Mutating a minibinder against a Patescibacteria nuclease domain

The target was the Phage-Barnase-EndoU-ColicinE5/D-RelE like nuclease 2 domain-containing protein from the Patescibacteria group.

Target sequence: MDRIIIDAVDYRGHRVILTEKKWQEKSKQHPELKSKTFLKNLEDTIKNPEEVWEDYSDKSNKICCYKKYSKVSYVKVIIWCSSTPCNVVSAFETNKIKEEIYQPDIKRLK

Starting binder sequence: MTEEEEILLEGLELANRVEDEYGYKKPPEEYIERQERIIERARKVAPDDHEFLERIFILYGRVGPGKYPEYEKEVEEWKKQ

Predicted complex (target, then binder):
């Protein structure tokens, strides 16, 4: 099994992991993943999100967890929940929650 | 809103737009040049705010060709000063 960078219990009680392989892959696109401060906030966003949105469109049971990171930004964490444990597939700092992108298939959970 | 917050928001909006329009592909040079101007402005406004500058450089890595070693080294040197 690949090395695990984050191993947390999310707000629902599900185990969520971020593997080193996925972390390396996504750090190329989202360099904030290399920041220790960002990783701590990523884990906290899994445990204590302020908003959670679910997308059923691809049958992967993807959820997006958001938590305020600064006055103008959020941590966004994208998690696939089709397996146990659930897997972080991406995370990054963003200025907005894109509720309208998947309107027909997006359900707010929190 | 402070000028630092305005710069950060502008950088986040640009990075988000690049992701939406080009996804994983390299954007046109004009987007990279816009982010470089954001970095230049950030250095003028808050040259000693290393946490803020680190966040701005992270956004550059999301827009440009992803030259992480140069960005990380520069931020670390700023933190030492």
């Amino acid at each position: 099994m690949d090395r695990i960078i984050i191993d947390a219990v999310d707000y629902r009680g599900h185990r969520v992991i971020l593997t080193e392989k996925k972390w390396q892959e996504k750090s190329k696109q989202h360099p904030e993943l290399k920041s220790k401060t960002f990783l701590k906030n990523l884990e906290d966003t899994i445990k204590n999100p302020e908003e959670v949105w679910e997308d059923y469109s691809d049958k992967s049971n993807k959820i997006c967890c958001y938590k305020k990171y600064s006055k103008v930004s959020y941590v966004k964490v994208i998690i696939w929940c089709s397996s146990t444990p659930c897997n972080v597939v991406s995370a990054f700092e963003t200025n907005k929650i894109k509720e309208e992108i998947y309107q027909p298939d997006i359900k707010r959970l929190k | 809103m402070t000028e630092e917050e305005e710069i950060l928001l502008e950088g986040l909006e640009l990075a988000n737009r690049v992701e939406d329009e080009y996804g994983y592909k390299k954007p046109p040079e004009e987007y990279i040049e816009r982010q470089e101007r954001i970095i230049e402005r950030a250095r003028k406004v808050a040259p000693d705010d290393h946490e803020f500058l680190e966040r701005i450089f992270i956004l550059y890595g999301r827009v440009g060709p992803g030259k992480y070693p140069e960005y990380e080294k520069e931020v670390e040197e700023w933190k030492k000063q």

Every structure and every statement about binding here comes from prediction, and none from measurement.

1. The first candidate carried E5Q/Y24H, and in the model it appeared to impair binding relative to the starting design. Binder E5, in helix 1, had packed against target K71 and V72 and formed a salt bridge with K71, while loop residue Y24 had rested on target Q29. Glutamine removed the charge and histidine shrank the ring, but the candidate could not be placed reliably, so its contacts were unknown.

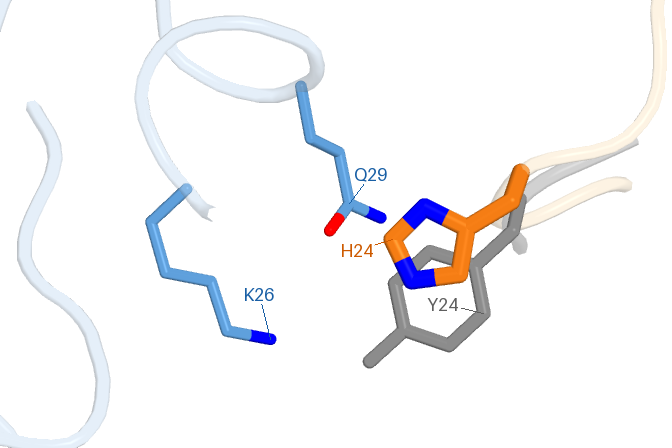
Y24H is overlaid on the earlier pose near K26 and Q29, with the old side chain gray, the new one orange and target residues blue. Only one of the repeated predictions is pictured each time, with dashes for its possible hydrogen bonds; some don't hold up in repeat predictions, and the text doesn't count them.

2. For L8M/G23H/Y24Q/E72D, binding was expected to be weaker than that of the current lead, still the starting design. Binder L8 had packed on target V72, a natural hydrophobic pairing, whereas G23 and E72 had only grazed target Q29 and K34, respectively. The Y24 ring was also removed. No dependable pose emerged to separate these effects.

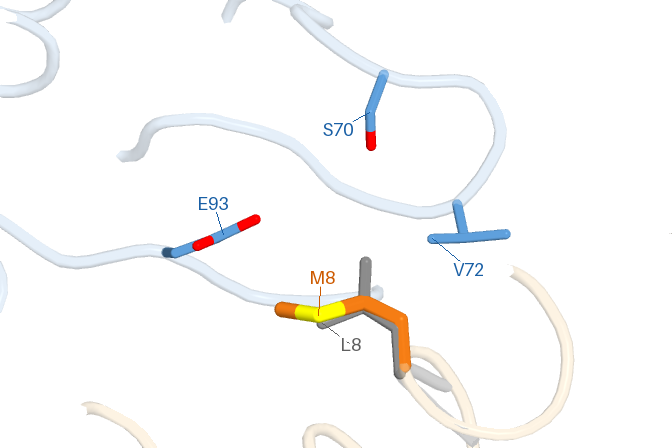
L8M is shown with target S70, V72 and E93.

3. With E5M/Y24W, the binder was predicted to grip the target worse. Methionine could not reproduce the salt bridge to target K71, and tryptophan put a bulkier ring where tyrosine had met target Q29. Either might have mattered, since the binding geometry was uncertain.

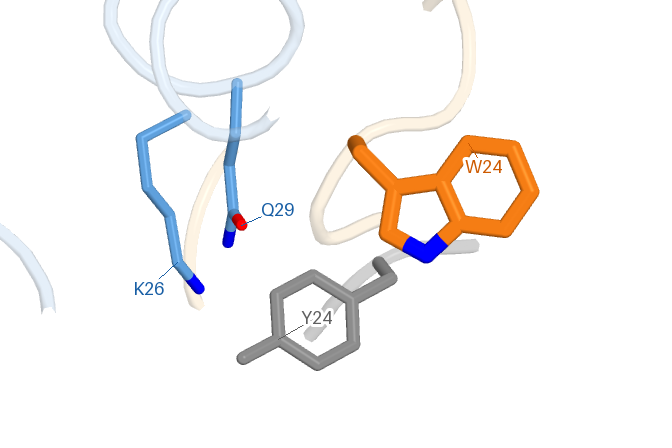
Y24W is shown with target K26 and Q29.

4. The L12T/N16D/Y24F/I58K mutations decreased predicted affinity. Binder L12 had lain across target E93, T94 and N95, and I58, in helix 3, against target P31 and E32. Both gave way to more polar side chains, perhaps at a cost in packing, though no trustworthy pose was available to check. The starting design remained the current lead.

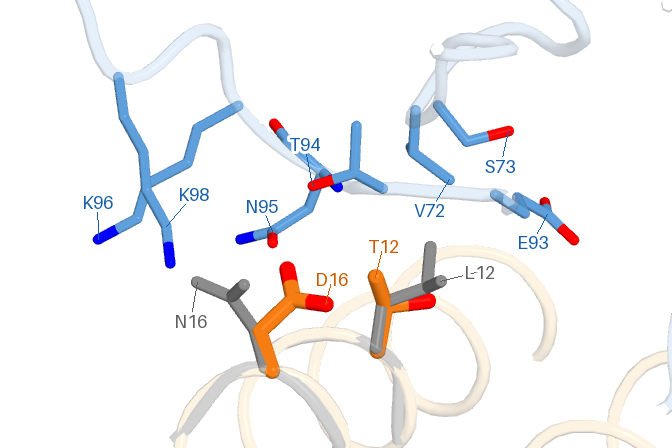
L12T/N16D is overlaid on the earlier pose beside target E93, T94, N95 and K96.

5. When L14F/K44E/I58H/P65G was introduced, the modeled complex was much tighter, and this candidate became the current lead. Only position 58 made steady contact, with histidine packing on target P31 and E32 as isoleucine had. Its polar ring may suit a proline beside an acid, but the unchanged partners did not explain the gain. The other mutations could have acted through the binder's fold.

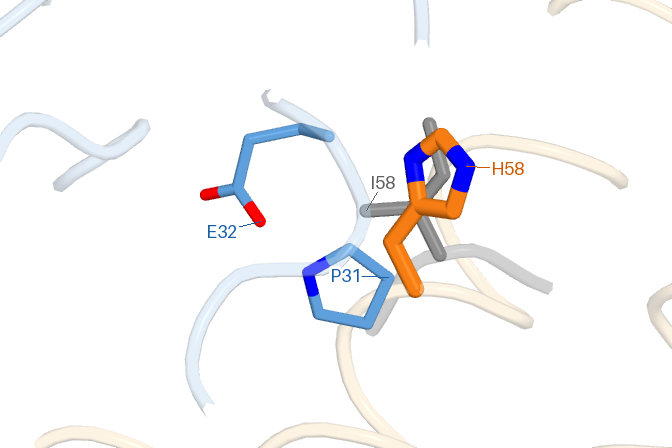
I58H is shown with target P31 and E32.

6. The next model, L9G/N16Y, appeared to impair binding severely. In the current lead, helix 1 residue L9 packed on target V72 and N95, while N16 hydrogen-bonded to target N95 and touched K98. Glycine removed a packing side chain and tends to loosen helices, and tyrosine may have been ill-shaped for that hydrogen bond. The pose was too uncertain to confirm either idea.

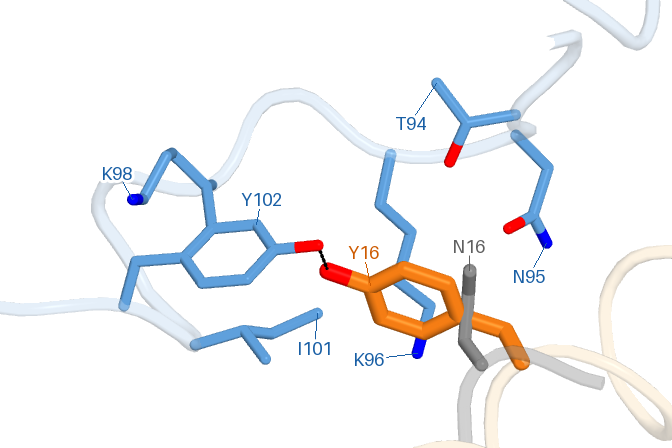
N16Y is shown with target T94, N95, K96 and K98.

7. For N16L/H58N, expected binding was far weaker than the current lead's. Leucine is close to asparagine in size, but its side chain cannot hydrogen-bond to target N95. At binder position 58, asparagine offered less surface than histidine for target P31 and E32. Both explanations were inferences, as the model found no convincing placement.

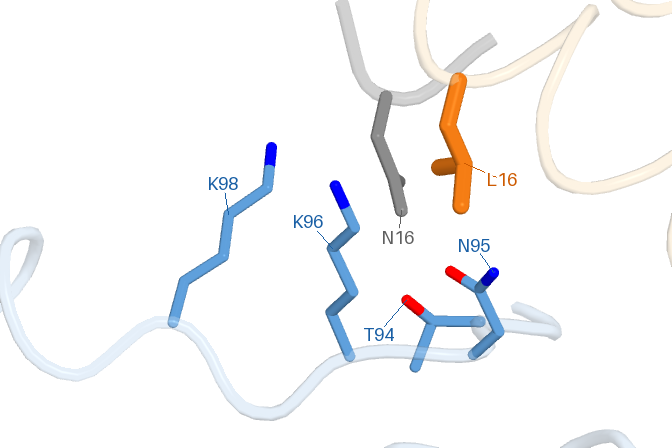
N16L is shown with target T94, N95, K96 and K98.

8. With E5P/R62A, the predicted grip was much worse, and no reliable pose remained. Binder R62, in helix 3, had formed a salt bridge with target E32 and a hydrogen bond to the backbone of target E93, neither possible for alanine's methyl group. Proline at position 5 also removed the charge facing target K71 and may have distorted helix 1.

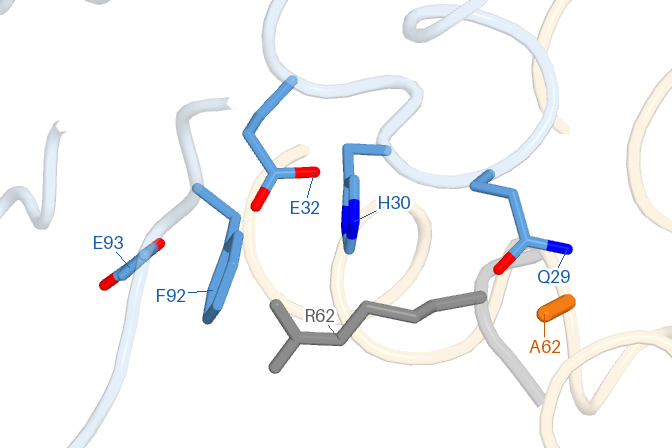
R62A is overlaid on the earlier pose near target H30, E32, F92 and E93.

9. The L8F/L9Y/N16F/R62G mutations sharply decreased computed affinity. Three aromatic rings replaced the smaller helix 1 side chains that had met target V72, N95 and K98, and glycine removed the arginine paired with target E32. Crowding and lost polar bonds were both plausible, but the binder's position was unresolved.

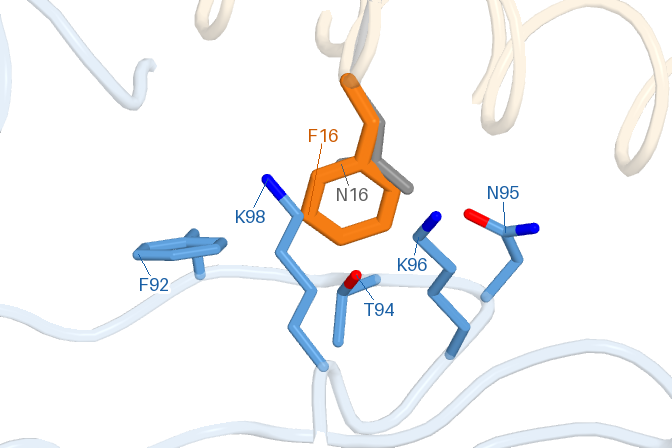
N16F is overlaid on the earlier pose near target T94, N95, K96 and K98.

10. When G61A/G66A was introduced, the predicted complex was much tighter, making this candidate the current lead on top of the mutations from candidate 5. In helix 3, G61 had hardly reached target P31, whereas A61 packed against it. The added methyl may have filled a gap and steadied the helix. Loop residue 66 made no steady contact before or after, but might have stiffened the binder, so the credit belonged to the pair. Binder Y24 lost its contact with target Q29, which suggested that contact was dispensable.

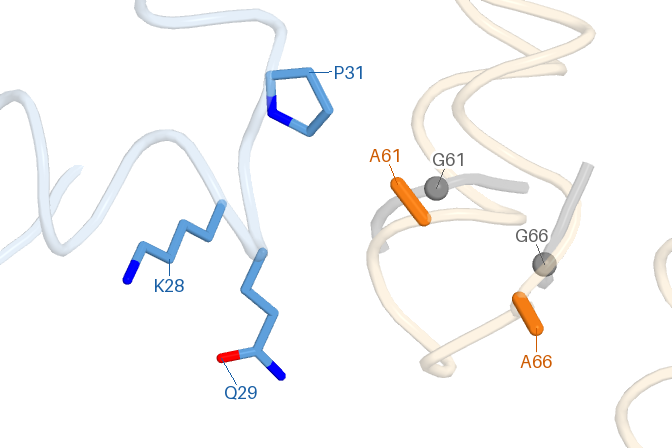
G61A/G66A is shown with target K28, Q29 and P31.

11. Modeling E19Y/E40K/H58L/E72L suggested greatly impaired binding. In the current lead, binder E19 in helix 1 and E72 in helix 4 formed salt bridges with target K98 and K34, respectively. Both charges were removed, along with the histidine on target P31 and E32, while E40 had made no steady contact. Without a credible pose, no single cause could be identified.

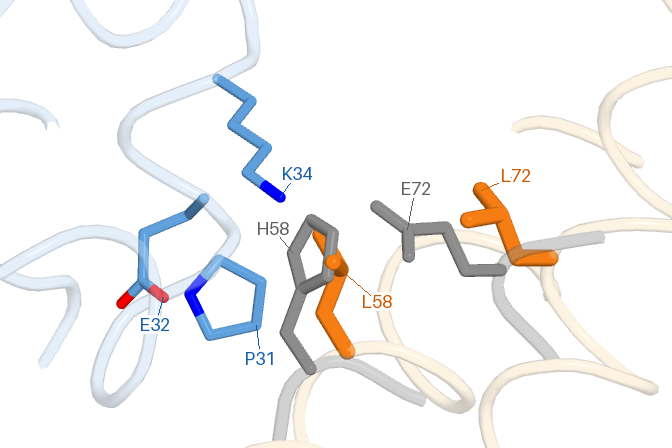
H58L/E72L is shown with target P31, E32 and K34.

12. For L9R/L12E/E19Q/R62K, binding was expected to fall far below the current lead's, and the placement was unreliable. Charges replaced two leucines that had packed around target N95, one bringing an acid near target E93, and Q19 could not form a salt bridge with K98. Binder R62 had packed on target H30 and F92 while bonding with Q29, E32 and the E93 backbone. Lysine kept its charge but lacked the broad guanidinium group that can serve several partners.

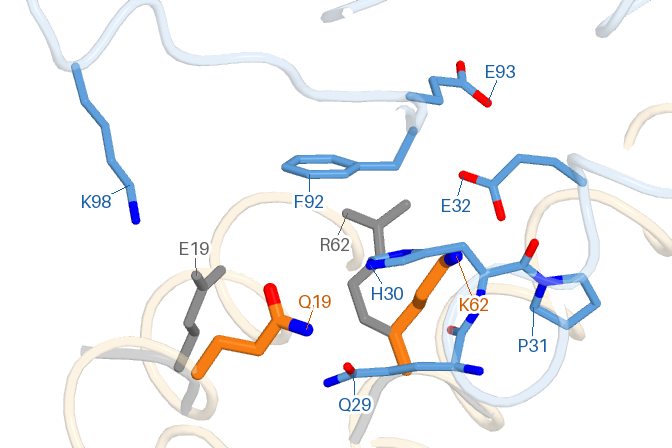
R62K/E19Q is overlaid on the earlier pose with target H30, E32, F92, E93 and K98.

13. With Y68V/E72Q, the binder was predicted to grip the target worse. These helix 4 residues had supplied a ring against target P31 and a salt bridge to target K34, and neither replacement kept a steady contact. Valine was probably too short and glutamine lacked the charge. The decline was more moderate than for the previous candidate, suggesting a supporting role for this helix.

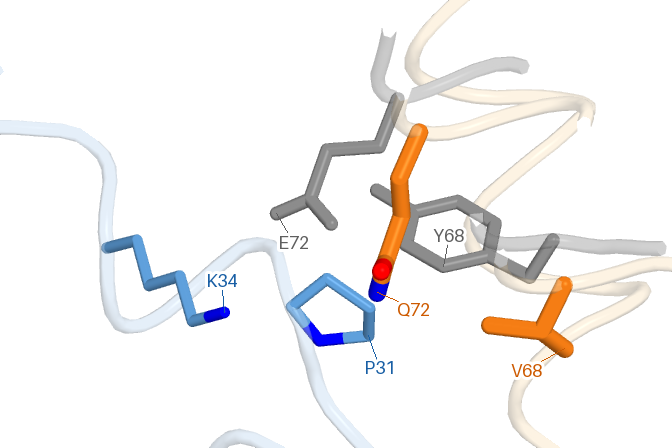
Y68V/E72Q is shown with target P31 and K34.

14. The L12F/D20F/R62M/E72M mutations greatly decreased predicted affinity. Binder F12 kept leucine's partners and added target S73, while F20 traded a salt bridge with target K98 for packing on Y56, Y102 and Q103. Binder N16, E19 and E21 also gained contacts. However, M62 retained only target H30, M72 lost target K34, and L9 left target N95. The new contacts apparently could not make up for those lost, which included three salt bridges.

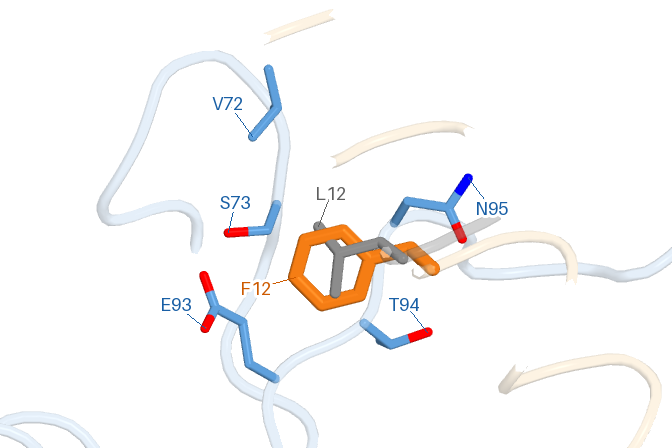
L12F is shown with target S73, E93, T94 and N95.

15. When L12Y/R55L was introduced, the modeled complex was much weaker. Binder R55, in helix 3, had hydrogen-bonded to target S70 and formed a salt bridge with target E93, and leucine could do neither. Tyrosine also added bulk where L12 had lain along target E93 to N95. The uncertain pose left their separate effects unknown.

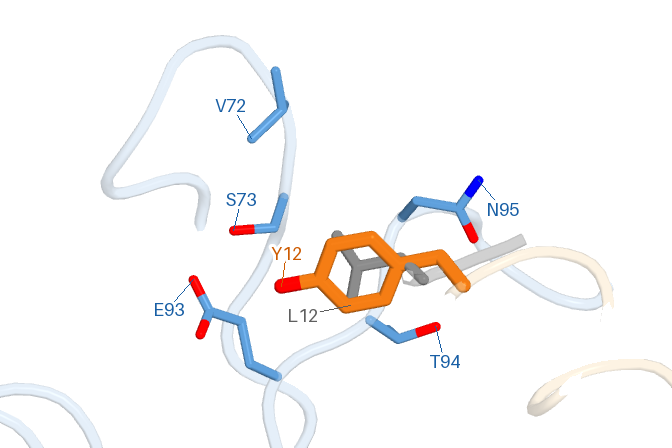
L12Y is shown with target S73, E93, T94 and N95.

16. In the model, L9V/R55N/A61G/R62D appeared to impair binding heavily, leaving no well-defined pose. Both binder arginines that had paired with target acids were removed, and aspartate at 62 might have repelled target E32. The methyl against target P31 was gone too, and valine shortened the side chain that had reached target N95.

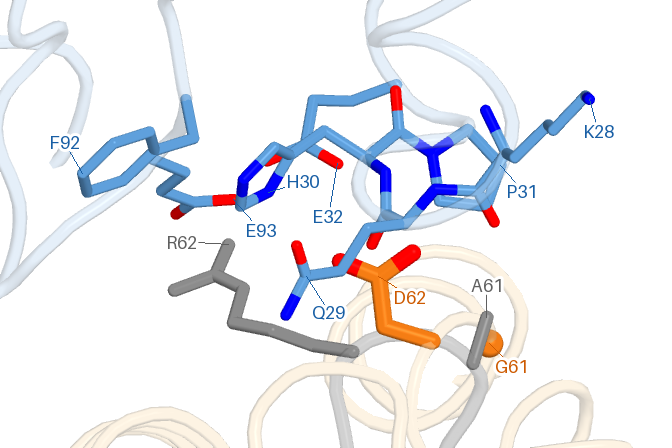
A61G/R62D is overlaid on the earlier pose near target P31, E32, F92 and E93.

Candidate 10 was the best design overall, carrying L14F/K44E/I58H/G61A/P65G/G66A. Its modeled interface was confident, and its predicted binding was far stronger than the starting design's.

Final binder sequence: MTEEEEILLEGLEFANRVEDEYGYKKPPEEYIERQERIIERAREVAPDDHEFLERIFHLYARVGGAKYPEYEKEVEEWKKQ

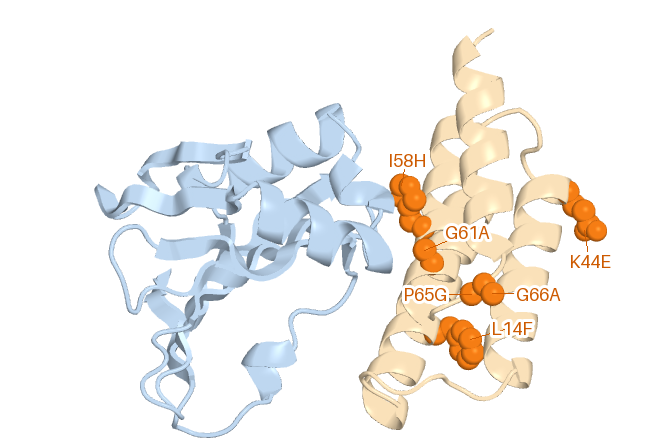
The final complex is shown with the target pale blue, the binder pale orange and the side chains that differ from the start as orange spheres.

The predictions favored close packing around target P31, supplied by binder H58, A61 and Y68, together with arginines at binder positions 55 and 62 to meet target E93 and E32. Along helix 1, they favored leucines at 8, 9 and 12 against target V72 and E93 to N95, and an asparagine at 16 to hydrogen-bond with N95. Binder acids suited the target's lysines, with E19 and D20 at K98, E72 at K34 and E5 beside K71.

Candidates that replaced either arginine, removed those acids, or put aromatic rings in place of the helix 1 leucines or N16 were all predicted to bind worse. Because every candidate combined mutations, these preferences were inferred from groups of changes. The computed gains came from keeping the charged pairs while adjusting the packing at target P31, alongside mutations away from the contact surface.